# Designing a Nanobody Against a Bacterial Methyltransferase

The target was a nucleotide-binding methyltransferase from bacteria, possibly one domain of a larger protein. The site spanned several strands, the neighboring loops and a short helical stretch.

Target sequence: MHHFLKANGTFIFSIEHPVFTAEGSQDFIYDEDGNIISFPVDHYFDSGKRTVHFLGQDMTKYHRTITQYFESLRQNGFRVDQLKEPTPGEEMQDIPGMRDEFRRPMMLIFSATNIK

Starting nanobody: QVQLVESGGGLVQAGGSLRLSCAASGSPFLIPIMGWYRQAPGKQRELVAAIGSRRRLTYADSVKGRFTISRDNAKNTVYLQMNSLKPGDTAVYYCNLIQFGGIGWIPYWGQGTQVTVSS

Structure prediction before any mutation:
Amino acid sequence: MHHFLKANGTFIFSIEHPVFTAEGSQDFIYDEDGNIISFPVDHYFDSGKRTVHFLGQDMTKYHRTITQYFESLRQNGFRVDQLKEPTPGEEMQDIPGMRDEFRRPMMLIFSATNIK
Amino acid sequence: QVQLVESGGGLVQAGGSLRLSCAASGSPFLIPIMGWYRQAPGKQRELVAAIGSRRRLTYADSVKGRFTISRDNAKNTVYLQMNSLKPGDTAVYYCNLIQFGGIGWIPYWGQGTQVTVSS
């Protein structure tokens, strides 16, 4: 959980998207010319630890399915009201690297209301 | 909130070199896009170089082969090595960082550092 807003028992927060976390590397597959081929999704239903190699260092991150996030919220007394998979606005798309964000979802935003 | 502090600008003779540094405060992010932009008097701000994900380096055509962008993760710092400087490189150089800020991507900018190349 990276960020949230609270208003009258309603929370808005974001996580790294399960598509982004599933395979573990969090990186594209590139051809020999450096063009993006695809973003790998693998081991999606094998939730748990992932090691991300990150500019010379390893980081531990976690992968969970969309179902796991949804059911965790519901079982803890929240109603999920909305989901959003954000993409960069037009004003940012000419910045180098920003158009790559349309090749896979990096973040998932929840809007949830506490109903307990 | 990320704060960016540029340093390393100054006055240099044509053909000389300068190294700009930009330190980002905090532990701000996932792998961000970081870069250098410049703005000369009377001109629009233009990209100089950007470093994004692991393999995504971008340079403006006017600086290719002369400038090198790099990043030191331990110091959360990006560098611009500027060699073979020309009077046309004179500008205010701005550090830029873009990261996801909860509901969308947020750009952060430094205050700028002046580079002046005399002929």
């Amino acid at each position: 959980m990276h960020h949230f807003l609270k208003a009258n028992g309603t929370f808005i927060f974001s996580i790294e998207h399960p598509v982004f976390t599933a395979e573990g590397s969090q990186d594209f597959i590139y051809d020999e010319d450096g063009n993006i081929i695809s973003f790998p999704v693998d081991h999606y239903f094998d939730s748990g630890k992932r090691t991300v190699h990150f500019l010379g260092q390893d980081m531990t991150k976690y992968h969970r399915t969309i179902t796991q996030y949804f059911e965790s919220l519901r079982q803890n007394g929240f109603r999920v009201d909305q989901l959003k998979e954000p993409t960069p606005g037009e004003e940012m798309q000419d910045i180098p690297g920003m158009r790559d964000e349309f090749r896979r979802p990096m973040m998932l935003i929840f809007s949830a209301t506490n109903i307990k | 909130q990320v704060q960016l502090v540029e340093s390393g600008g100054g006055l240099v003779q044509a053909g000389g070199s300068l190294r700009l540094s930009c330190a980002a405060s905090g532990s701000p992010f996932l792998i961000p896009i970081m870069g250098w932009y410049r703005q000369a008097p009377g001109k629009q701000r233009e990209l100089v170089a950007a470093i994004g994900s692991r393999r995504r380096l971008t340079y403006a055509d006017s600086v290719k082969g002369r400038f090198t962008i790099s990043r030191d993760n331990a110091k959360n710092t990006v560098y611009l090595q500027m060699n073979s400087l020309k009077p046309g490189d004179t500008a205010v150089y701005y550090c830029n960082l873009i990261q996801f800020g909860g509901i969308g991507w947020i750009p952060y900018w430094g205050q700028g550092t002046q580079v002046t190349v005399s002929s």

Numbering runs sequentially along each chain rather than by an antibody scheme, and all replacements were in the binder. Every structure and effect described here came from computation, not measurement. Each mutant was built from and compared with the parent, the best design up to that point.

## I31M + I33Y

In CDR1, Ile31 touched target Phe54, and Ile33 touched target Gly97 and Met98. With both replaced, the binder was predicted to be about equivalent, and the parent stayed. Tyr33 added hydrogen bonds to target Gly97 and Glu101, but Met31 found no steady partner, so gains and losses may have canceled.

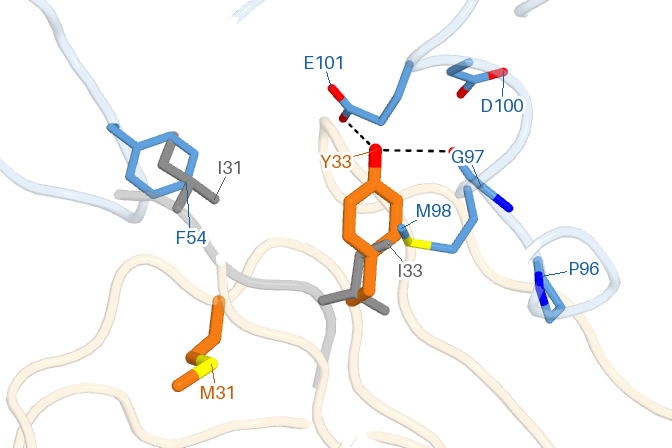
I31M and I33Y near target Phe54, Gly97 and Glu101, with old side chains gray, new ones orange and target residues blue. Only one of the repeated predictions is pictured each time, with dashes for its possible hydrogen bonds; the description keeps to bonds found in a majority of the models.

## G52I + R54P

In CDR2, Gly52 had no steady contact, while Arg54 formed a salt bridge with target Asp27. Tighter binding was computed, and this mutant became the parent. Ile52 packed on target Pro96 and Gly97, plausibly filling empty space. Pro54 made no steady contact, but binder Arg55 took over the salt bridge.

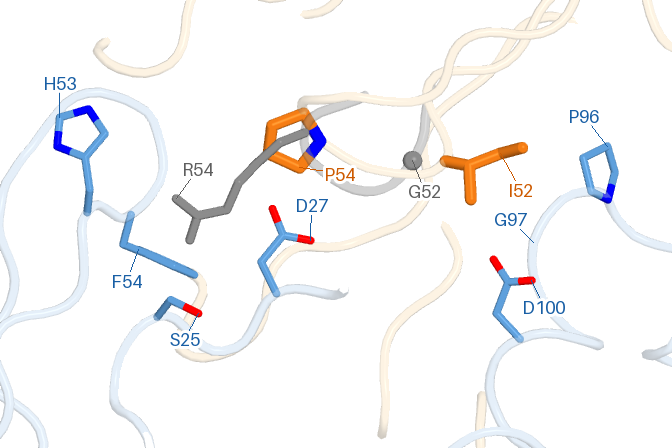
G52I and R54P near target Asp27, Pro96 and Gly97.

## L30R + I33V + I103Y

Leu30 lay against target Glu16 and Met106, Ile33 against target Gly97 and Met98, and CDR3's Ile103 against target Ile109. These replacements strongly disfavored predicted binding. Arg30 and Tyr103 moved to target Phe54 and His3, respectively, while the shorter Val33 only grazed the surface. Lost hydrophobic packing was a likely cause.

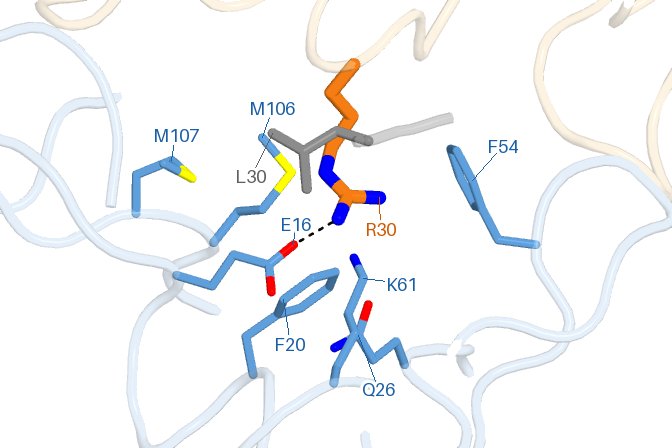
L30R near target Glu16, Phe54 and Met106.

## P28F + F29V + R56F

Pro28 touched target Phe54, and Phe29 touched target Glu16, Met59 and Lys61. Arg56 lay on target Tyr30 and paired with target Asp100. Given these replacements, the binder was expected to bind far worse. It could not be placed reliably on the target, so contacts offered no explanation.

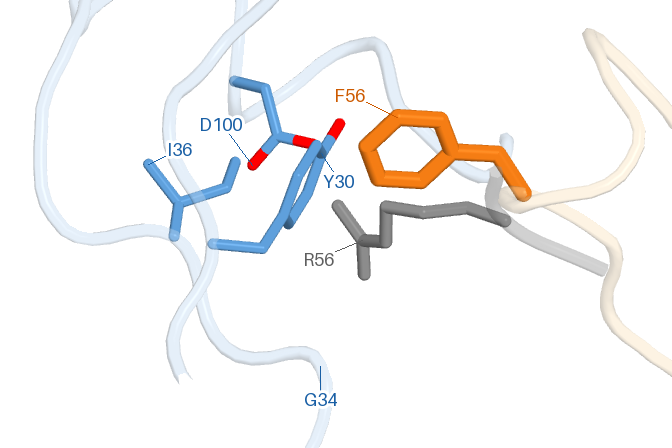
R56F near target Tyr30 and Asp100.

## S53G + F100L + I103Y

Ser53 brushed target Tyr30, Phe100 packed on target Pro86, Met106 and Met107, and Ile103 met target Ile109. The mutant was a superior binder in the model and became the parent. Leu100 kept all three partners, Tyr103 reached target Leu5, and Gly53 grazed target Phe54. Binder Pro32 also gained target Met106. Leucine may have fitted its patch more comfortably, though no replacement was isolated.

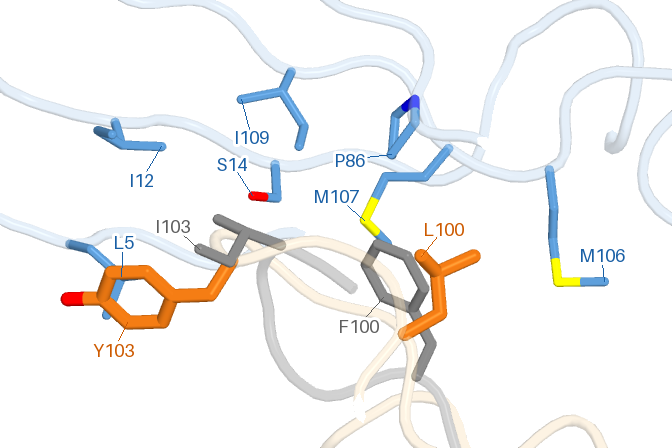
F100L and I103Y near target Leu5, Pro86, Met106, Met107 and Ile109.

## G102E + P107L

In CDR3, Gly102 skimmed target Leu5, Ser14 and their neighbors, and Pro107 touched target Met92. Computed binding was weaker. Leu107 added target Ile95, but Glu102 met target Phe4 and binder Tyr103 lost target Leu5. A larger side chain at 102 may have displaced the loop tip.

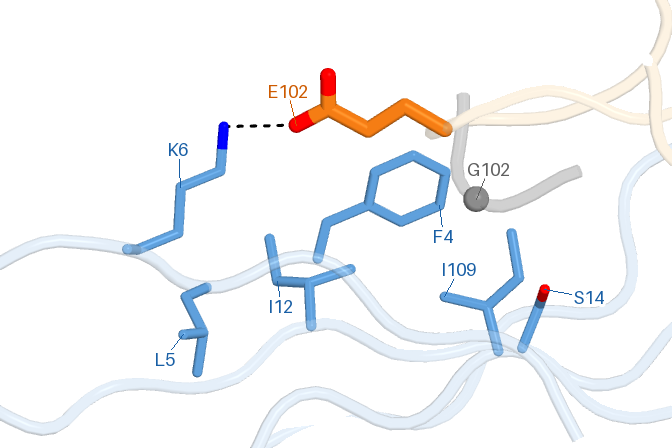
G102E near target Phe4, Leu5 and Ser14.

## I52V + I98L + Y103V

Ile52 rested on target Pro96 and Gly97, Ile98 on target Ile95 and Met98, and Tyr103 on target Leu5. Applied to the parent, these changes greatly reduced predicted binding. Val52 and Leu98 kept their partners, but Val103 had no steady contact, and binder Trp105 lost its packing and hydrogen bond with target Pro86. Even conservative replacements apparently could unsettle CDR3.

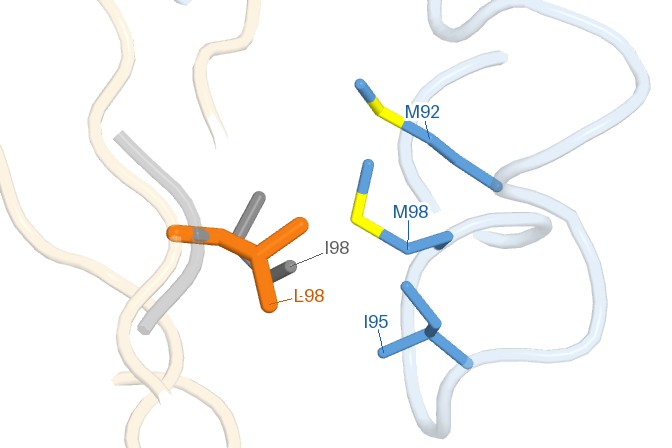
I98L near target Met92, Ile95 and Met98.

## L30R + G101D

Leu30 contacted target Glu16 and Met107, while Gly101 lightly touched target Ser14, Met107 and Ile109. The mutant was expected to bind far worse. Arg30 formed a salt bridge with target Glu16 but came close to target Lys61, whose positive charge may have offset it. Asp101 brought a carboxylate beside largely nonpolar residues with little contact in return.

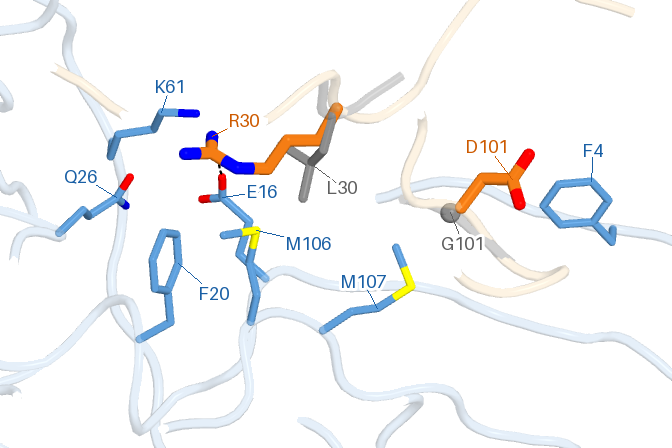
L30R and G101D near target Glu16, Lys61 and Met107.

## L30R + R55D + G102I

Leu30 again touched target Glu16 and Met107, Arg55 paired with target Asp27, and Gly102 skimmed target Ser14. With these replacements installed, the modeled binder was far inferior. Arg30 again approached target Lys61, and Asp55 sat near target Asp27, suggesting repulsion at two places. Ile102 gained packing, but binder Tyr103 left target Leu5.

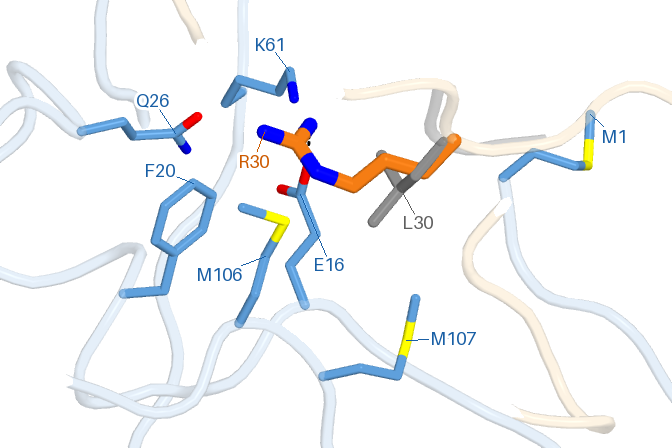
L30R near target Glu16 and Lys61.

## P32I + R56M + G102S

Pro32 touched target Met106, Arg56 bonded to target Tyr30 and Asp100, and Gly102 lay lightly over target Ser14. Weaker binding was computed, and the binder shifted position. Ser102 made a backbone hydrogen bond to target Ser14, but Ile32 lost contact and Met56 could not reproduce arginine's polar bonds, which probably outweighed that gain.

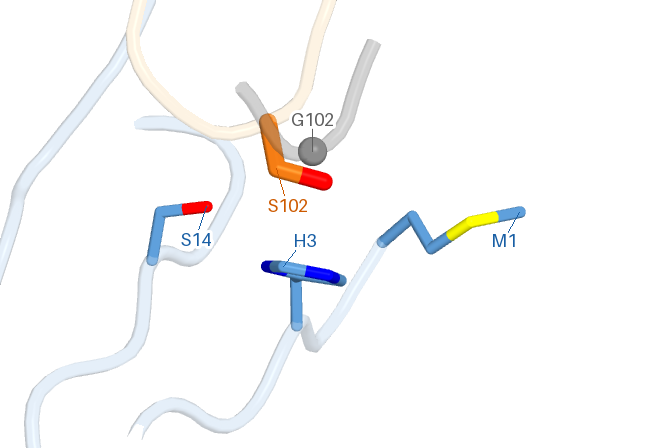
G102S near target His3 and Ser14, with the old binder laid onto the new pose.

## P32W + I52D + R56F

Pro32 met target Met106, Ile52 covered target Pro96 and Gly97, and Arg56 engaged target Tyr30 and Asp100. The combination heavily disfavored predicted binding and moved the binder. Trp32 kept its partner, but Phe56 retained only packing on target Tyr30, and Asp52 lost contact. A carboxylate presumably suited that nonpolar patch poorly.

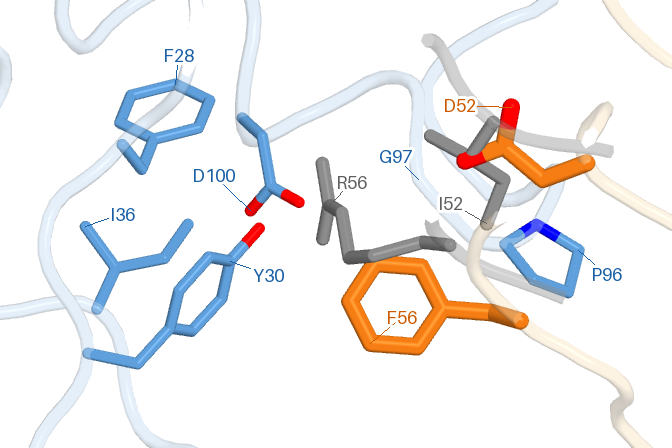
I52D and R56F near target Tyr30, Pro96, Gly97 and Asp100.

## P32V + R55G + Y103I

Pro32 packed on target Met106, Arg55 on target Asp27 and Tyr30, and Tyr103 on target Leu5. This mutant was expected to bind far worse. Val32 held its contact, but Gly55 offered target Asp27 nothing and Ile103 only brushed target Leu5. Loosening CDR2 and CDR3 together may have been responsible.

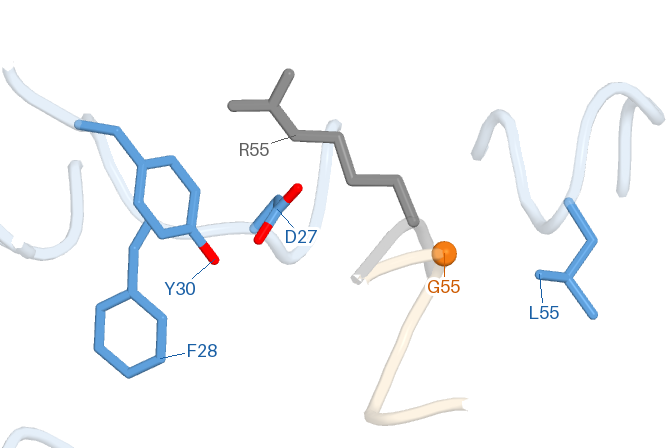
R55G near target Asp27, Tyr30 and Leu55.

## R55S + T58K + P107L

Arg55 held its salt bridge to target Asp27, Thr58 grazed target Pro96, and Pro107 touched target Met92. The predicted binder was superior and became the parent. Ser55 hydrogen-bonded to target Asp27, so the salt bridge appeared dispensable. Lys58 packed on target Pro96, and Leu107 covered target Met92 and Ile95. The added packing may have helped, although P107L had not produced a gain alongside G102E.

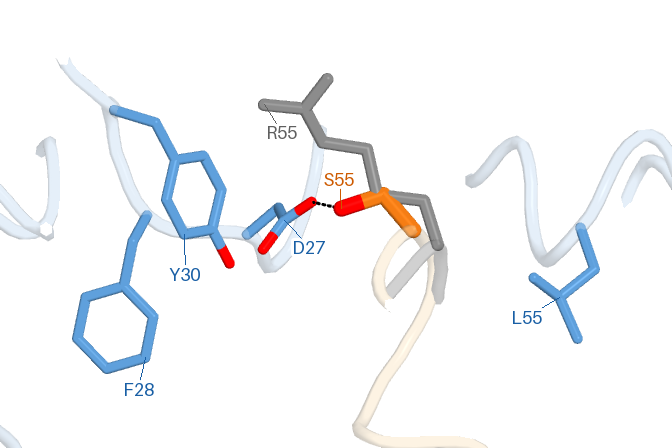
R55S near target Asp27 and Tyr30.

## L30R + G101D

In the new parent, Leu30 touched target Glu16, Met106 and Met107, and Gly101 still skimmed target Ser14, Met107 and Ile109. Computed binding was weaker. Arg30 bonded to target Glu16 and Gln26 but remained near target Lys61, while Asp101 made little contact. The extra polar bonds apparently did not repay the cost of placing charges here.

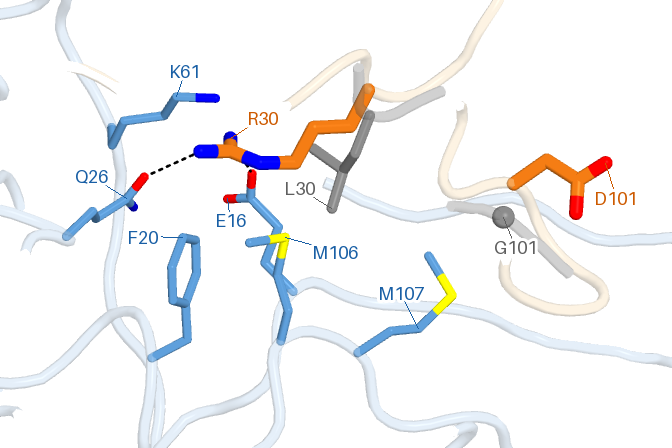
L30R and G101D near target Glu16, Gln26, Lys61 and Met107.

## L30W + I52P + P54I

Leu30 lay on target Glu16, Met106 and Met107, and Ile52 on target Pro96 and Gly97. Pro54 by now touched target Asp27 and Phe54 and shared a backbone hydrogen bond with target Leu55. Replacing all three sharply disfavored predicted binding. Trp30 only grazed target Phe54, Pro52 kept just target Pro96, and Ile54 lost contact. Moving the proline probably reshaped CDR2, since binder Ser55 also released target Asp27.

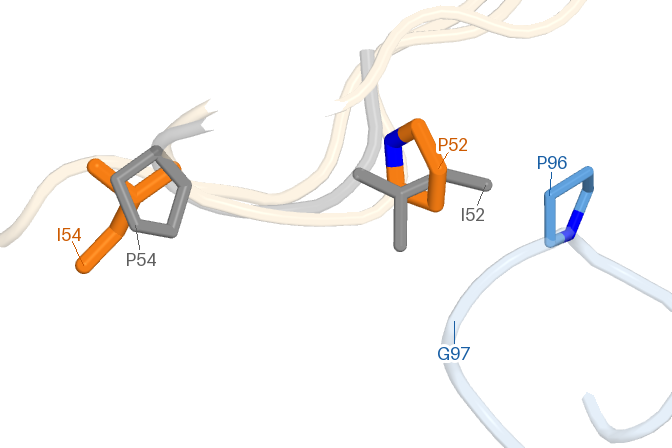
I52P and P54I near target Pro96 and Gly97, with the old binder laid onto the new pose.

## F29W + S55H + L100Y

Phe29 had no steady contact, Ser55 bonded to target Asp27, and Leu100 packed on target Pro86, Met106 and Met107. The mutant was expected to bind far worse. Trp29 found no partner, and His55 kept the hydrogen bond. Tyr100 exchanged target Pro86 and Met106 for target Ser14. Because phenylalanine had reached the original patch, the added hydroxyl was a plausible culprit.

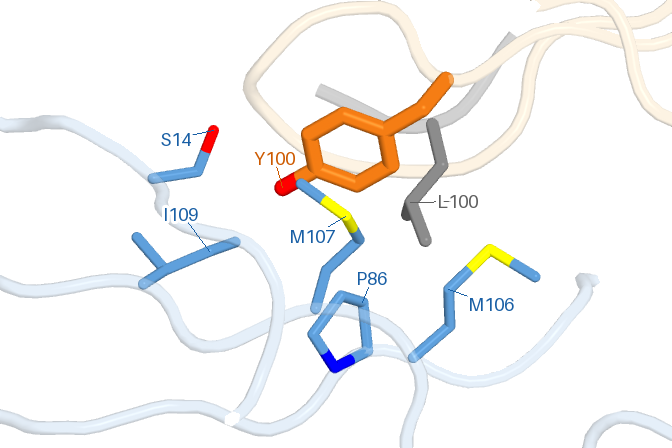
L100Y near target Ser14, Pro86, Met106 and Met107.

## The resulting design

The best design carried G52I + R54P, S53G + F100L + I103Y and R55S + T58K + P107L. It was predicted to bind far better than the starting nanobody, with a confidently modeled interface.

Final sequence: QVQLVESGGGLVQAGGSLRLSCAASGSPFLIPIMGWYRQAPGKQRELVAAIIGPSRLKYADSVKGRFTISRDNAKNTVYLQMNSLKPGDTAVYYCNLIQLGGYGWILYWGQGTQVTVSS

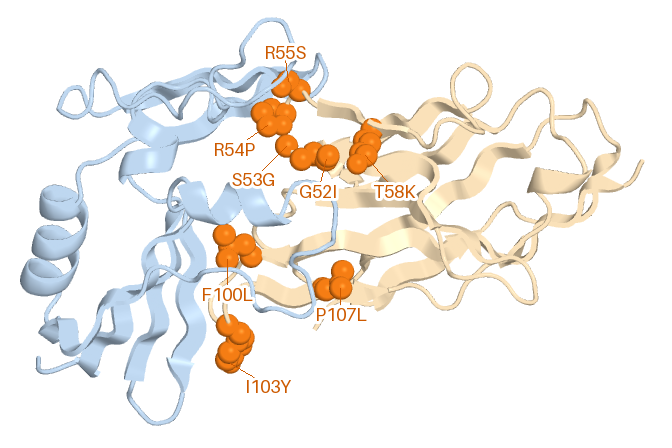
The final complex, with the target pale blue, the binder pale orange and side chains that differ from the start as orange spheres.

## What this target wants from a binder

The predictions favored hydrophobic coverage of the target's methionine- and proline-rich surface. Binder Trp105, never replaced, spanned target Pro86 to Pro88, Met92, Met98, Glu101 and Met106. Around it, aliphatic Ile98 and Leu107 covered target Met92 and Ile95, while Leu30, Pro32 and Leu100 converged on target Met106. Binder Ile33, Ile52 and Lys58 packed along target Pro96 to Met98.

In CDR2, the predictions favored Pro54 against target Phe54 and Leu55, a small hydrogen-bond donor at 55 for target Asp27, and Arg56 for target Tyr30 and Asp100. At the CDR3 tip, they favored glycines at 101 and 102, followed by tyrosine.

Mutants fared worse in the model with arginine or tryptophan at binder position 30, aspartate at 52, 55 or 101, tyrosine at 100, or any tested replacement of Pro32, Arg56 or Gly102. Because replacements always came in groups, these preferences remained inferences about individual positions.